# Antibody substitutions against an X8 domain-containing protein

The target is an X8 domain-containing protein from the IRL clade.

Target sequence: MTKYSISSIFILISMLNAGGENFNFANGMITMENPDSWCIAKPSASLEELNYNLIHACITHSCSMIEKDGDCYEPDTLYSHASRAMNRFYADHGKDEFFCNTFFRNSGLIVLSDPSYGSCKYD

Starting antibody Fv, with heavy (HC) and light (LC) chains each numbered sequentially: VH: DVQLQESGPSLVKPSQTLSLTCSVTGDSISSGNWSWIRKFPGNRLEYMGYVTFTGSTNYNPSLKSRISITRDTSKNQYYLDLNSVTTEDTATYYCANYETMYWGQGTLVTVSA VL: DIVLTQSPATLSVTPGNSVSLSCRASQSVDRILHWYQQKSHESPRLLIKYASMRVSGIPSRFRGRGRGTRFRLSINSVETEDFGMYFCQQTDPHSRTFGGGTKLEIK

In silico complex, binder last:
């Protein structure tokens, strides 16, 4: 948990400046530390949305990490499996917000804190 | 690397069922999603359908009741069955992953009497 | 269904010159449009996904742009290995269709 404290410190600024065009990174505050971000399902996502998201996130890659012996199988919930799959898809597409929001029909949520837990590592 | 290879008959008679196999190596089909595409004479591509990691399917509406895509995860293979073929089903058939990043080499299937 | 119209049908070019290929969708597909190259006796090769994302290993002379209904694939300084067929594809969740293709041939 605490081993990513430096990541947490830097997350805020990059998200705020993503829409400001990554044009002027000469300043030491913004260009030094772009915060990491992750994609998860919105807490309000329906079962239908979660199933949609799981299928479409796993369509481009193997989702072995959420299968029975995978590192992200536990907890065995649709929400957890969909979120992990959505995040891999997001990360594989450059962490562009389109691939968390619009692509998943606005059922995705970009978070600035690493949602990893136990053996389940988010990208 | 992921590799796909089509196999099956190159000649099928009208009204019969066209059956093809895609053998996948380098990845497990149980965790992925897999497609069939065909290319007609004259360079027209048609996406036929796919099967998901849960076993659900999605088919091109133009093929509706004629198409079936199934899989056998123990053999790491998935299959195309196209019923009641006509000469208009003559095409090169490709298997590919869902994102169509990895394609098989294609197999020409001719439908003629 | 969403119809993709590619133009021109054939484009003749001298190596070294630049070209632009057009794909028009009958309704908006946002950025969910992909470009493929297919050479004779080969399988299609994915070049660009989601309108502008070049696939790993694809030369930087291939560039995609567009959103909504109008898309273009640009090839700067065409090389002899670039000749062949080019297809656009949309992958809207309800249908997946290809354009009719553009043949890029040597002038």

Every structure and binding effect here is computed, not measured.

## Mutant 1

HC Thr52, in CDR-H2, rests against the target's Ile55. Does HC Thr52 to His send predicted binding up, down or flat?

Up. Histidine keeps that contact and hydrogen-bonds to the Ile55 backbone, probably thanks to its longer reach. The antibody shifts, losing hydrogen bonds to target Cys58 and Glu67 while HC Tyr98 meets Thr60 and His61. This mutant becomes the parent, the best design so far.

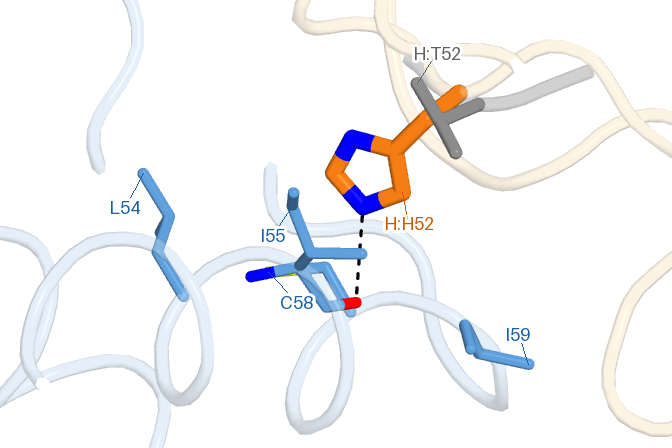
HC Thr52 to His near Leu54, Ile55, Cys58 and Ile59, with the old side chain gray, the new orange and target residues blue. In every panel, a dashed line is a polar contact in that particular model; the text goes by what most predictions agree on, which may be fewer bonds.

## Mutant 2

HC Ser30 and HC Tyr50 graze target Glu67 and Ile55 respectively, while LC Arg31 forms a salt bridge with Asp96 and lies against Phe98. Which way would HC Ser30 to Thr, HC Tyr50 to Trp and LC Arg31 to Thr move predicted binding?

Sharply downward, with no reliable placement of the antibody. Short, neutral threonine cannot form the salt bridge, a plausible cause, though the other substitutions may contribute.

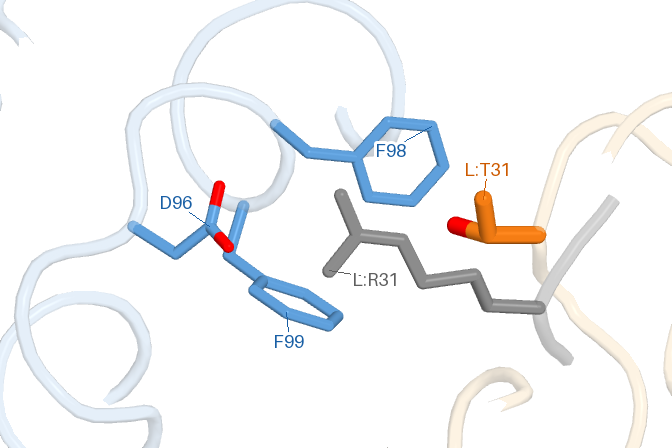
LC Arg31 to Thr beside target Asp96, Phe98 and Phe99.

## Mutant 3

HC Gly32 lightly touches target Cys58, His61 and Cys63, HC Tyr50 brushes Ile55, and HC Thr54 skims Leu54 and Ile55. Do HC Gly32 to Ser, HC Tyr50 to Ala and HC Thr54 to Ala improve predicted binding?

No, they are roughly neutral. The serine grazes Cys58 and neither alanine holds a contact. New hydrogen bonds from HC Ser31 and HC Asn33 may offset HC Tyr98 leaving Thr60 and His61.

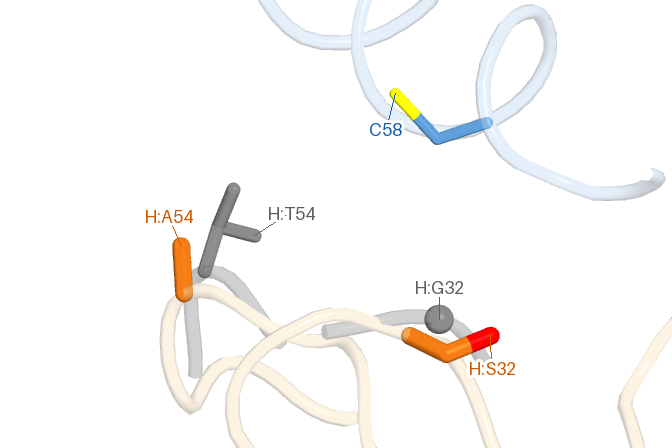
HC Gly32 to Ser and HC Thr54 to Ala with target Cys58, the old binder overlaid on the new pose.

## Mutant 4

HC Ser31, in CDR-H1, hydrogen-bonds to target Ser62. What is the expected outcome of HC Ser31 to Gln?

Binding is likely comparable to the parent's. Glutamine keeps the bond, packs against Ser62 and Ser64, and bonds to the Ser64 backbone. Ordering a flexible side chain may cost what those contacts earn.

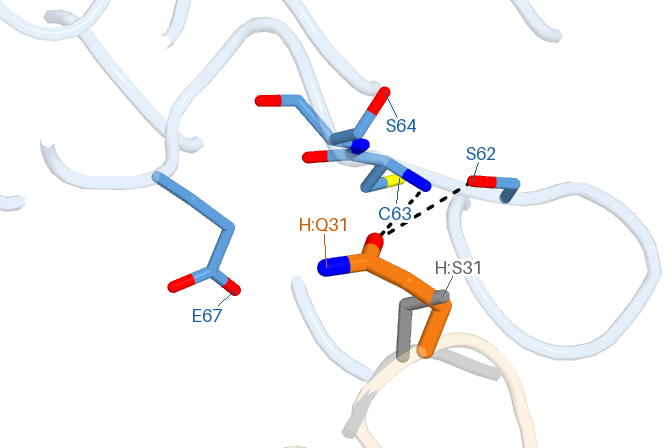
HC Ser31 to Gln near target Ser62, Ser64 and Glu67, the old binder overlaid on the new pose.

## Mutant 5

LC Asp30 and LC Arg31 lie against target Phe98, the arginine also pairing with Asp96, and framework residue LC Lys49 grazes His93. Would LC Asp30 to Phe, LC Arg31 to Lys and LC Lys49 to Ser be an upgrade?

No, a large predicted downgrade. Lysine preserves the arginine's contacts, phenylalanine adds Thr102, and serine gives up only a faint touch. The pose shifts, but the contacts do not explain the drop.

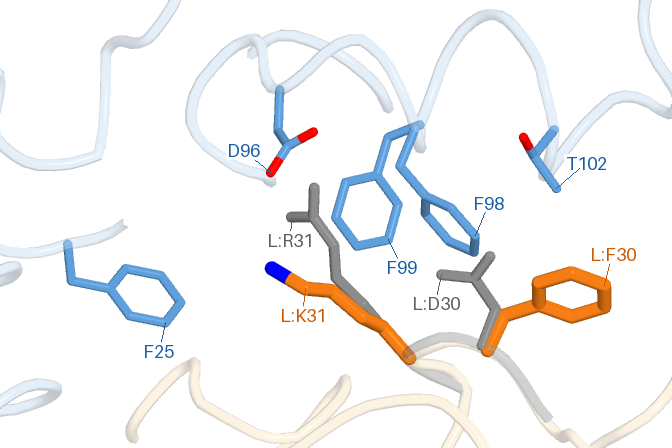
LC Arg31 to Lys and LC Asp30 to Phe near target Asp96, Phe98 and Thr102, the old binder overlaid on the new pose.

## Mutant 6

HC Tyr50, in CDR-H2, only just reaches target Ile55. Does HC Tyr50 to Asn send predicted binding up, down or flat?

Down. Asparagine makes no lasting contact, and the antibody shifts. Lost ring bulk is an incomplete explanation, since alanine was tolerated within mutant 3; a polar group may suit this spot poorly.

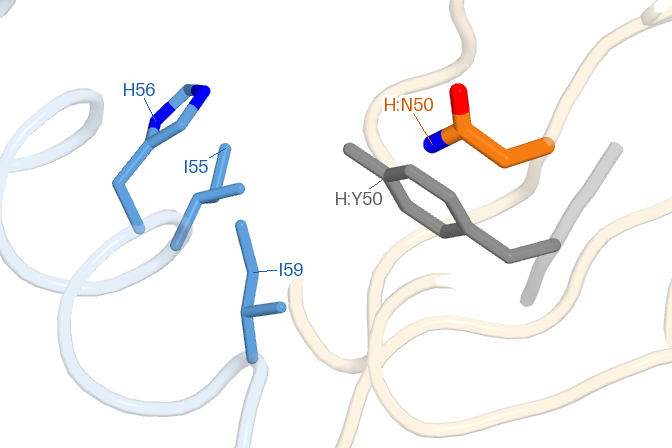
HC Tyr50 to Asn near target Ile55, His56 and Ile59.

## Mutant 7

LC Tyr50 nestles among target Phe89, His93, Phe99 and Phe103, while HC Ser56 brushes Ile55 and LC Arg96 brushes Ile59. In what direction would HC Ser56 to Arg, LC Tyr50 to Leu and LC Arg96 to His move predicted binding?

Steeply downward, leaving no trustworthy pose. Removing a ring from that aromatic cluster is the likeliest cause, though it is not tested alone.

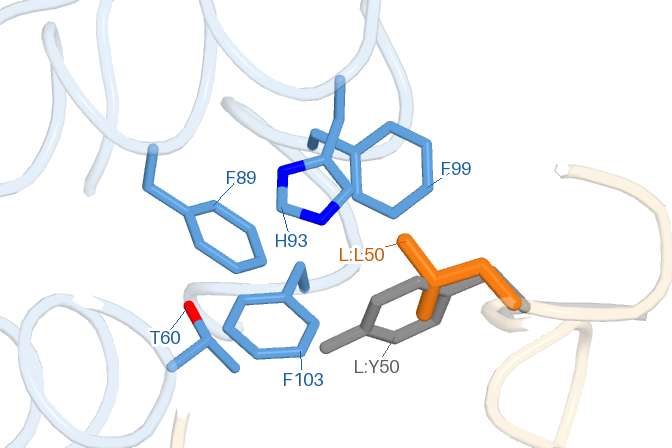
LC Tyr50 to Leu among target Phe89, His93, Phe99 and Phe103, the mutant overlaid on the parent's pose.

## Mutant 8

HC Thr54 sits at the fringe of target Leu54 and Ile55. Does HC Thr54 to Lys improve predicted binding?

No, it makes little difference. Lysine merely skims Leu54, and these hydrophobic residues presumably offer its charge nothing.

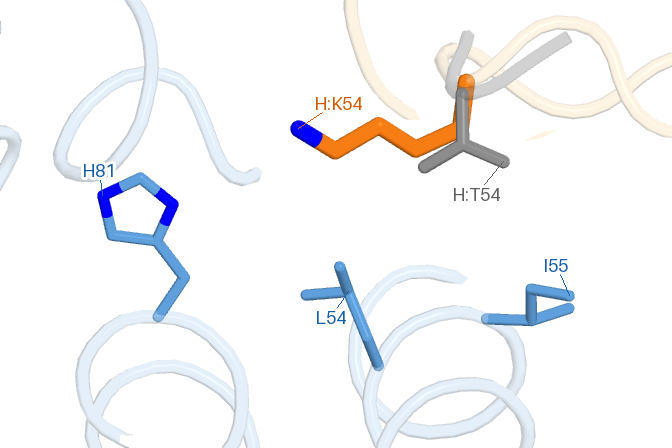
HC Thr54 to Lys near target Leu54, Ile55 and His81.

## Mutant 9

HC Ser31 bonds to target Ser62, HC Tyr98 in CDR-H3 covers Thr60, His61 and Ser62, and LC Asp30 touches Phe98. What should we expect from HC Ser31 to Asn, HC Tyr98 to Trp and LC Asp30 to Tyr?

Binding is likely impaired. Asparagine keeps the Ser62 bond and the new tyrosine adds Thr102, but tryptophan trades His61 and Ser62 for Ile59. Its bulk may fit this polar loop badly.

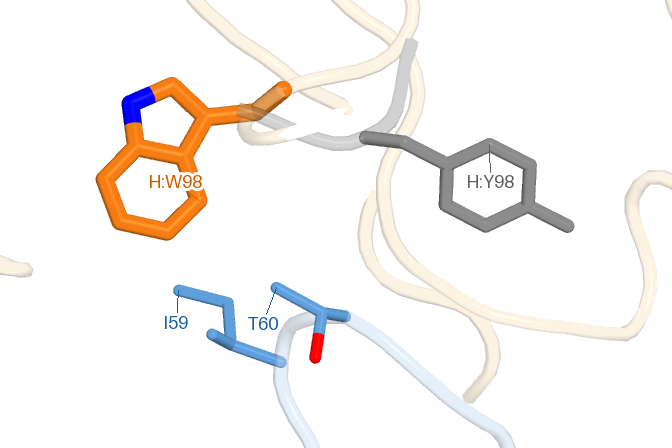
HC Tyr98 to Trp with target Ile59 and Thr60, the old binder overlaid on the new pose.

## Mutant 10

HC His52 bonds to the backbone of target Ile55, HC Phe53 leans on Cys58 and Cys63, and LC Tyr50 occupies the aromatic cluster. Would swapping in HC His52 to Asn, HC Phe53 to Ile and LC Tyr50 to Trp be an upgrade?

No, the prediction is more of a wash. Asparagine loses the backbone bond, and isoleucine contacts Leu54 and Cys58. Tryptophan keeps the cluster and bonds to His93, while CDR-H1 gains bonds to Cys63 and Glu67, so gains and losses may cancel.

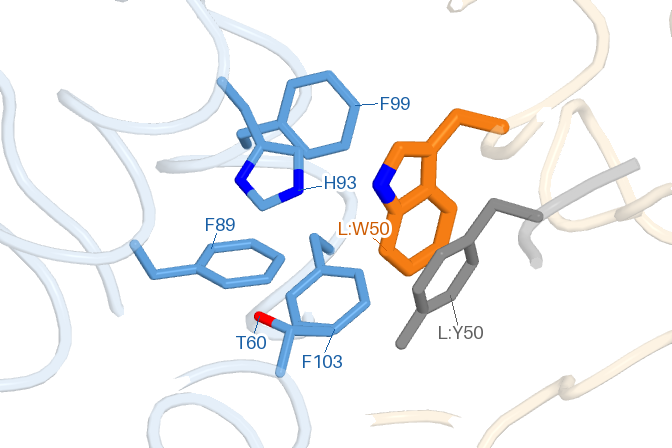
LC Tyr50 to Trp among target Phe89, His93, Phe99 and Phe103.

## Mutant 11

HC Phe53 meets target Cys58 and Cys63, HC Tyr98 spans Thr60 to Ser62, and LC Arg96 grazes Ile59. Do HC Phe53 to Ile, HC Tyr98 to Trp and LC Arg96 to Asn send predicted binding up, down or flat?

Down. Isoleucine only brushes Cys63 and Glu67, asparagine holds no contact, and tryptophan packs against Ile59 alone. As in mutant 9, a weaker hold on the His61 loop may be responsible.

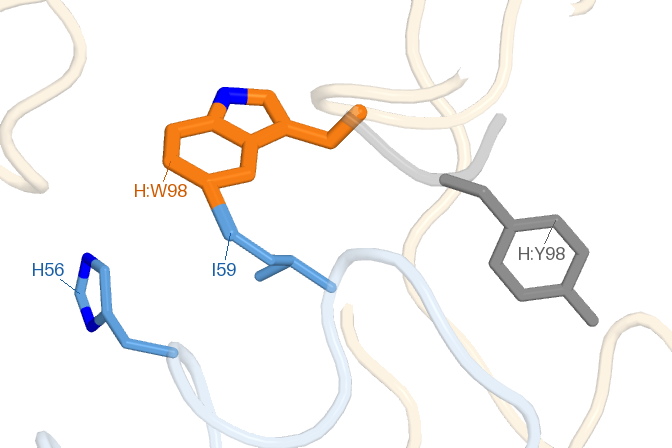
HC Tyr98 to Trp with target His56 and Ile59, the old binder overlaid on the new pose.

## Mutant 12

HC Ser31 bonds to target Ser62, HC Thr54 skims Leu54 and Ile55, and LC Ile32 in CDR-L1 touches Phe103. Which way would HC Ser31 to Asn, HC Thr54 to Leu and LC Ile32 to Phe move predicted binding?

Strongly upward, making this the new parent. Asparagine keeps the Ser62 bond, leucine packs against Ile55, and phenylalanine reaches both Phe98 and Phe103. In the shifted pose, HC Asn33 forms a backbone bond with Ile59, and HC Phe53 meets Ile55 and Ile59. Fuller hydrophobic packing on both chains probably helps, though no substitution can be credited alone.

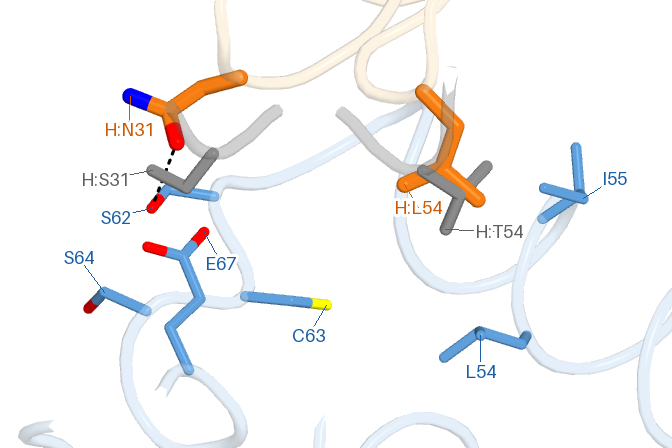
HC Ser31 to Asn and HC Thr54 to Leu near target Leu54, Ile55, Ser62 and Cys63.

## Mutant 13

HC Gly32 lies near target Cys58, Ile59 and His61, LC Asp30 touches Phe98, and LC Phe32 spans Phe98 and Phe103. Do HC Gly32 to Ala, LC Asp30 to Tyr and LC Phe32 to Ile improve predicted binding?

No, they make it far worse, and no dependable pose emerges. Removing the newly acquired ring and crowding the glycine's site could both contribute.

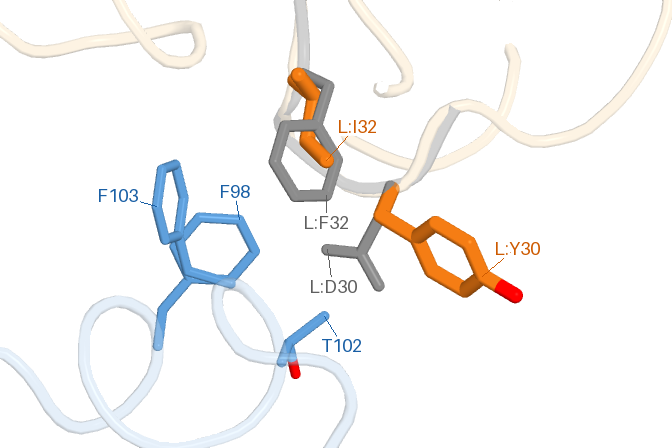
LC Phe32 to Ile and LC Asp30 to Tyr near target Phe98, Thr102 and Phe103, the mutant overlaid on the parent's pose.

## Mutant 14

HC Phe53 packs against target Ile55, Cys58 and Ile59, HC Tyr98 against Thr60 and His61, and LC Pro93 grazes Tyr52 and Arg105. What is expected from HC Phe53 to Tyr, HC Tyr98 to Arg and LC Pro93 to Glu?

Binding is likely improved, and this becomes the parent. Tyrosine contacts Cys58 and Ser62 and bonds to the Cys63 backbone. Arginine bonds to His61 and the Thr60 backbone, while HC His52 gains backbone bonds to Ile55 and Cys58. Glutamate has no steady partner, so the added hydrogen bonds seem the likelier reason.

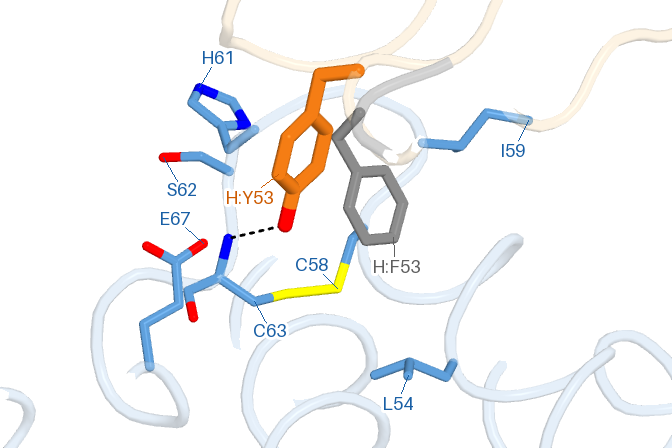
HC Phe53 to Tyr near target Cys58, Ile59, Ser62 and Cys63.

## Mutant 15

HC Ser30 brushes target Ser62, HC Gly32 lines the stretch from Cys58 to Ser62, and LC Arg31 engages Asp96 and Phe98. Would HC Ser30 to Ala, HC Gly32 to Thr and LC Arg31 to His be an upgrade?

No, a severe predicted downgrade. Histidine moves to Phe103 without the salt bridge, threonine only grazes Thr60, and alanine loses contact. HC Asn31 and HC Asn33 lose their bonds to Ser62 and Ile59, suggesting both chains' holds suffer.

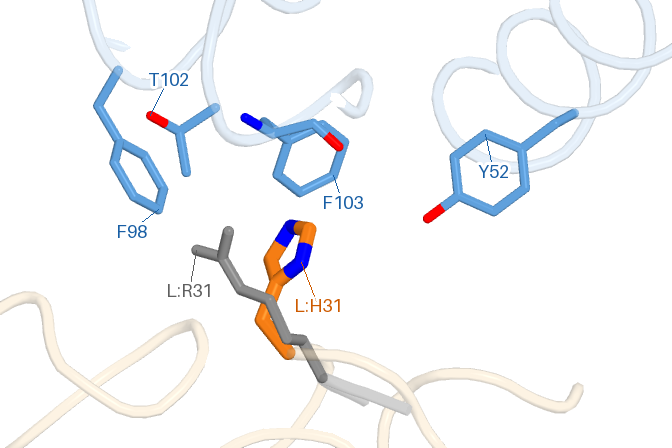
LC Arg31 to His near target Phe98, Thr102 and Phe103, the old binder overlaid on the new pose.

## Mutant 16

HC Gly32, in CDR-H1, lightly touches the target from Cys58 to Ser62. Does HC Gly32 to Ala alone send predicted binding up, down or flat?

Down. Alanine has no steady contact, neighboring hydrogen bonds rearrange, and HC His52 loses its bond to Cys58. Glycine probably allows a close backbone fit in this parent, although an earlier one tolerated serine within mutant 3.

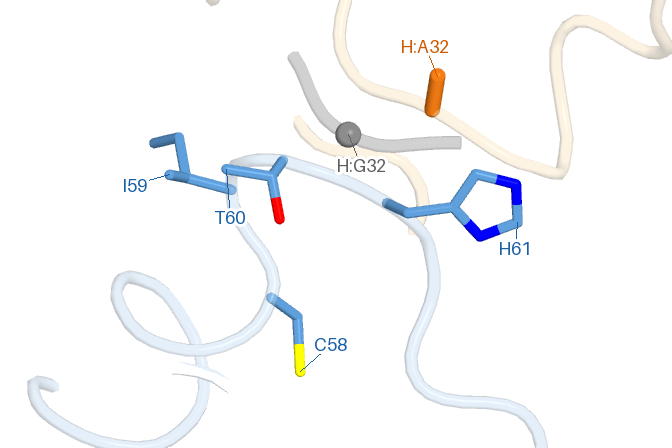
HC Gly32 to Ala beside target Cys58, Ile59, Thr60 and His61.

## What does this target want from a binder?

The best design is mutant 14, with a confidently modelled interface and predicted binding far better than the start. It carries HC Asn31, His52, Tyr53, Leu54 and Arg98, plus LC Phe32 and Glu93.

Final sequence: VH: DVQLQESGPSLVKPSQTLSLTCSVTGDSISNGNWSWIRKFPGNRLEYMGYVHYLGSTNYNPSLKSRISITRDTSKNQYYLDLNSVTTEDTATYYCANRETMYWGQGTLVTVSA VL: DIVLTQSPATLSVTPGNSVSLSCRASQSVDRFLHWYQQKSHESPRLLIKYASMRVSGIPSRFRGRGRGTRFRLSINSVETEDFGMYFCQQTDEHSRTFGGGTKLEIK

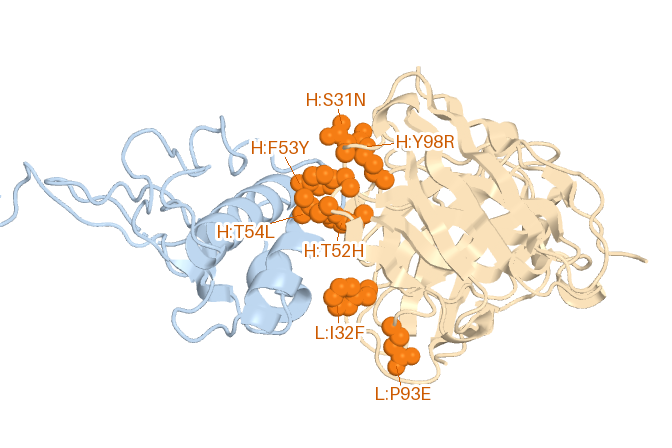
The whole final complex, target pale blue and binder pale orange, with side chains that differ from the start as orange spheres.

Along the target's Leu54 to Cys63 stretch, the predictions favor hydrogen-bonding side chains at HC 31, 52, 53 and 98, several of them reaching the target's backbone. They also favor hydrophobic packing from HC Leu54 and HC Tyr50, with glycine at HC 32.

On the target's aromatic patch of His93, Phe98, Phe99 and Phe103, they favor rings at LC 32 and 50, supported by LC Met53. Nearby, LC Arg31 pairs with target Asp96, and LC Asp92 with target Arg105.

The clearest substitutions to avoid are HC Gly32 to Ala and HC Tyr50 to Asn, each unfavorable alone. The predictions also discourage tryptophan at HC 98, rings at LC 30, replacing LC Arg31, and removing the rings at LC 32 or 50, though that evidence comes only from combined substitutions.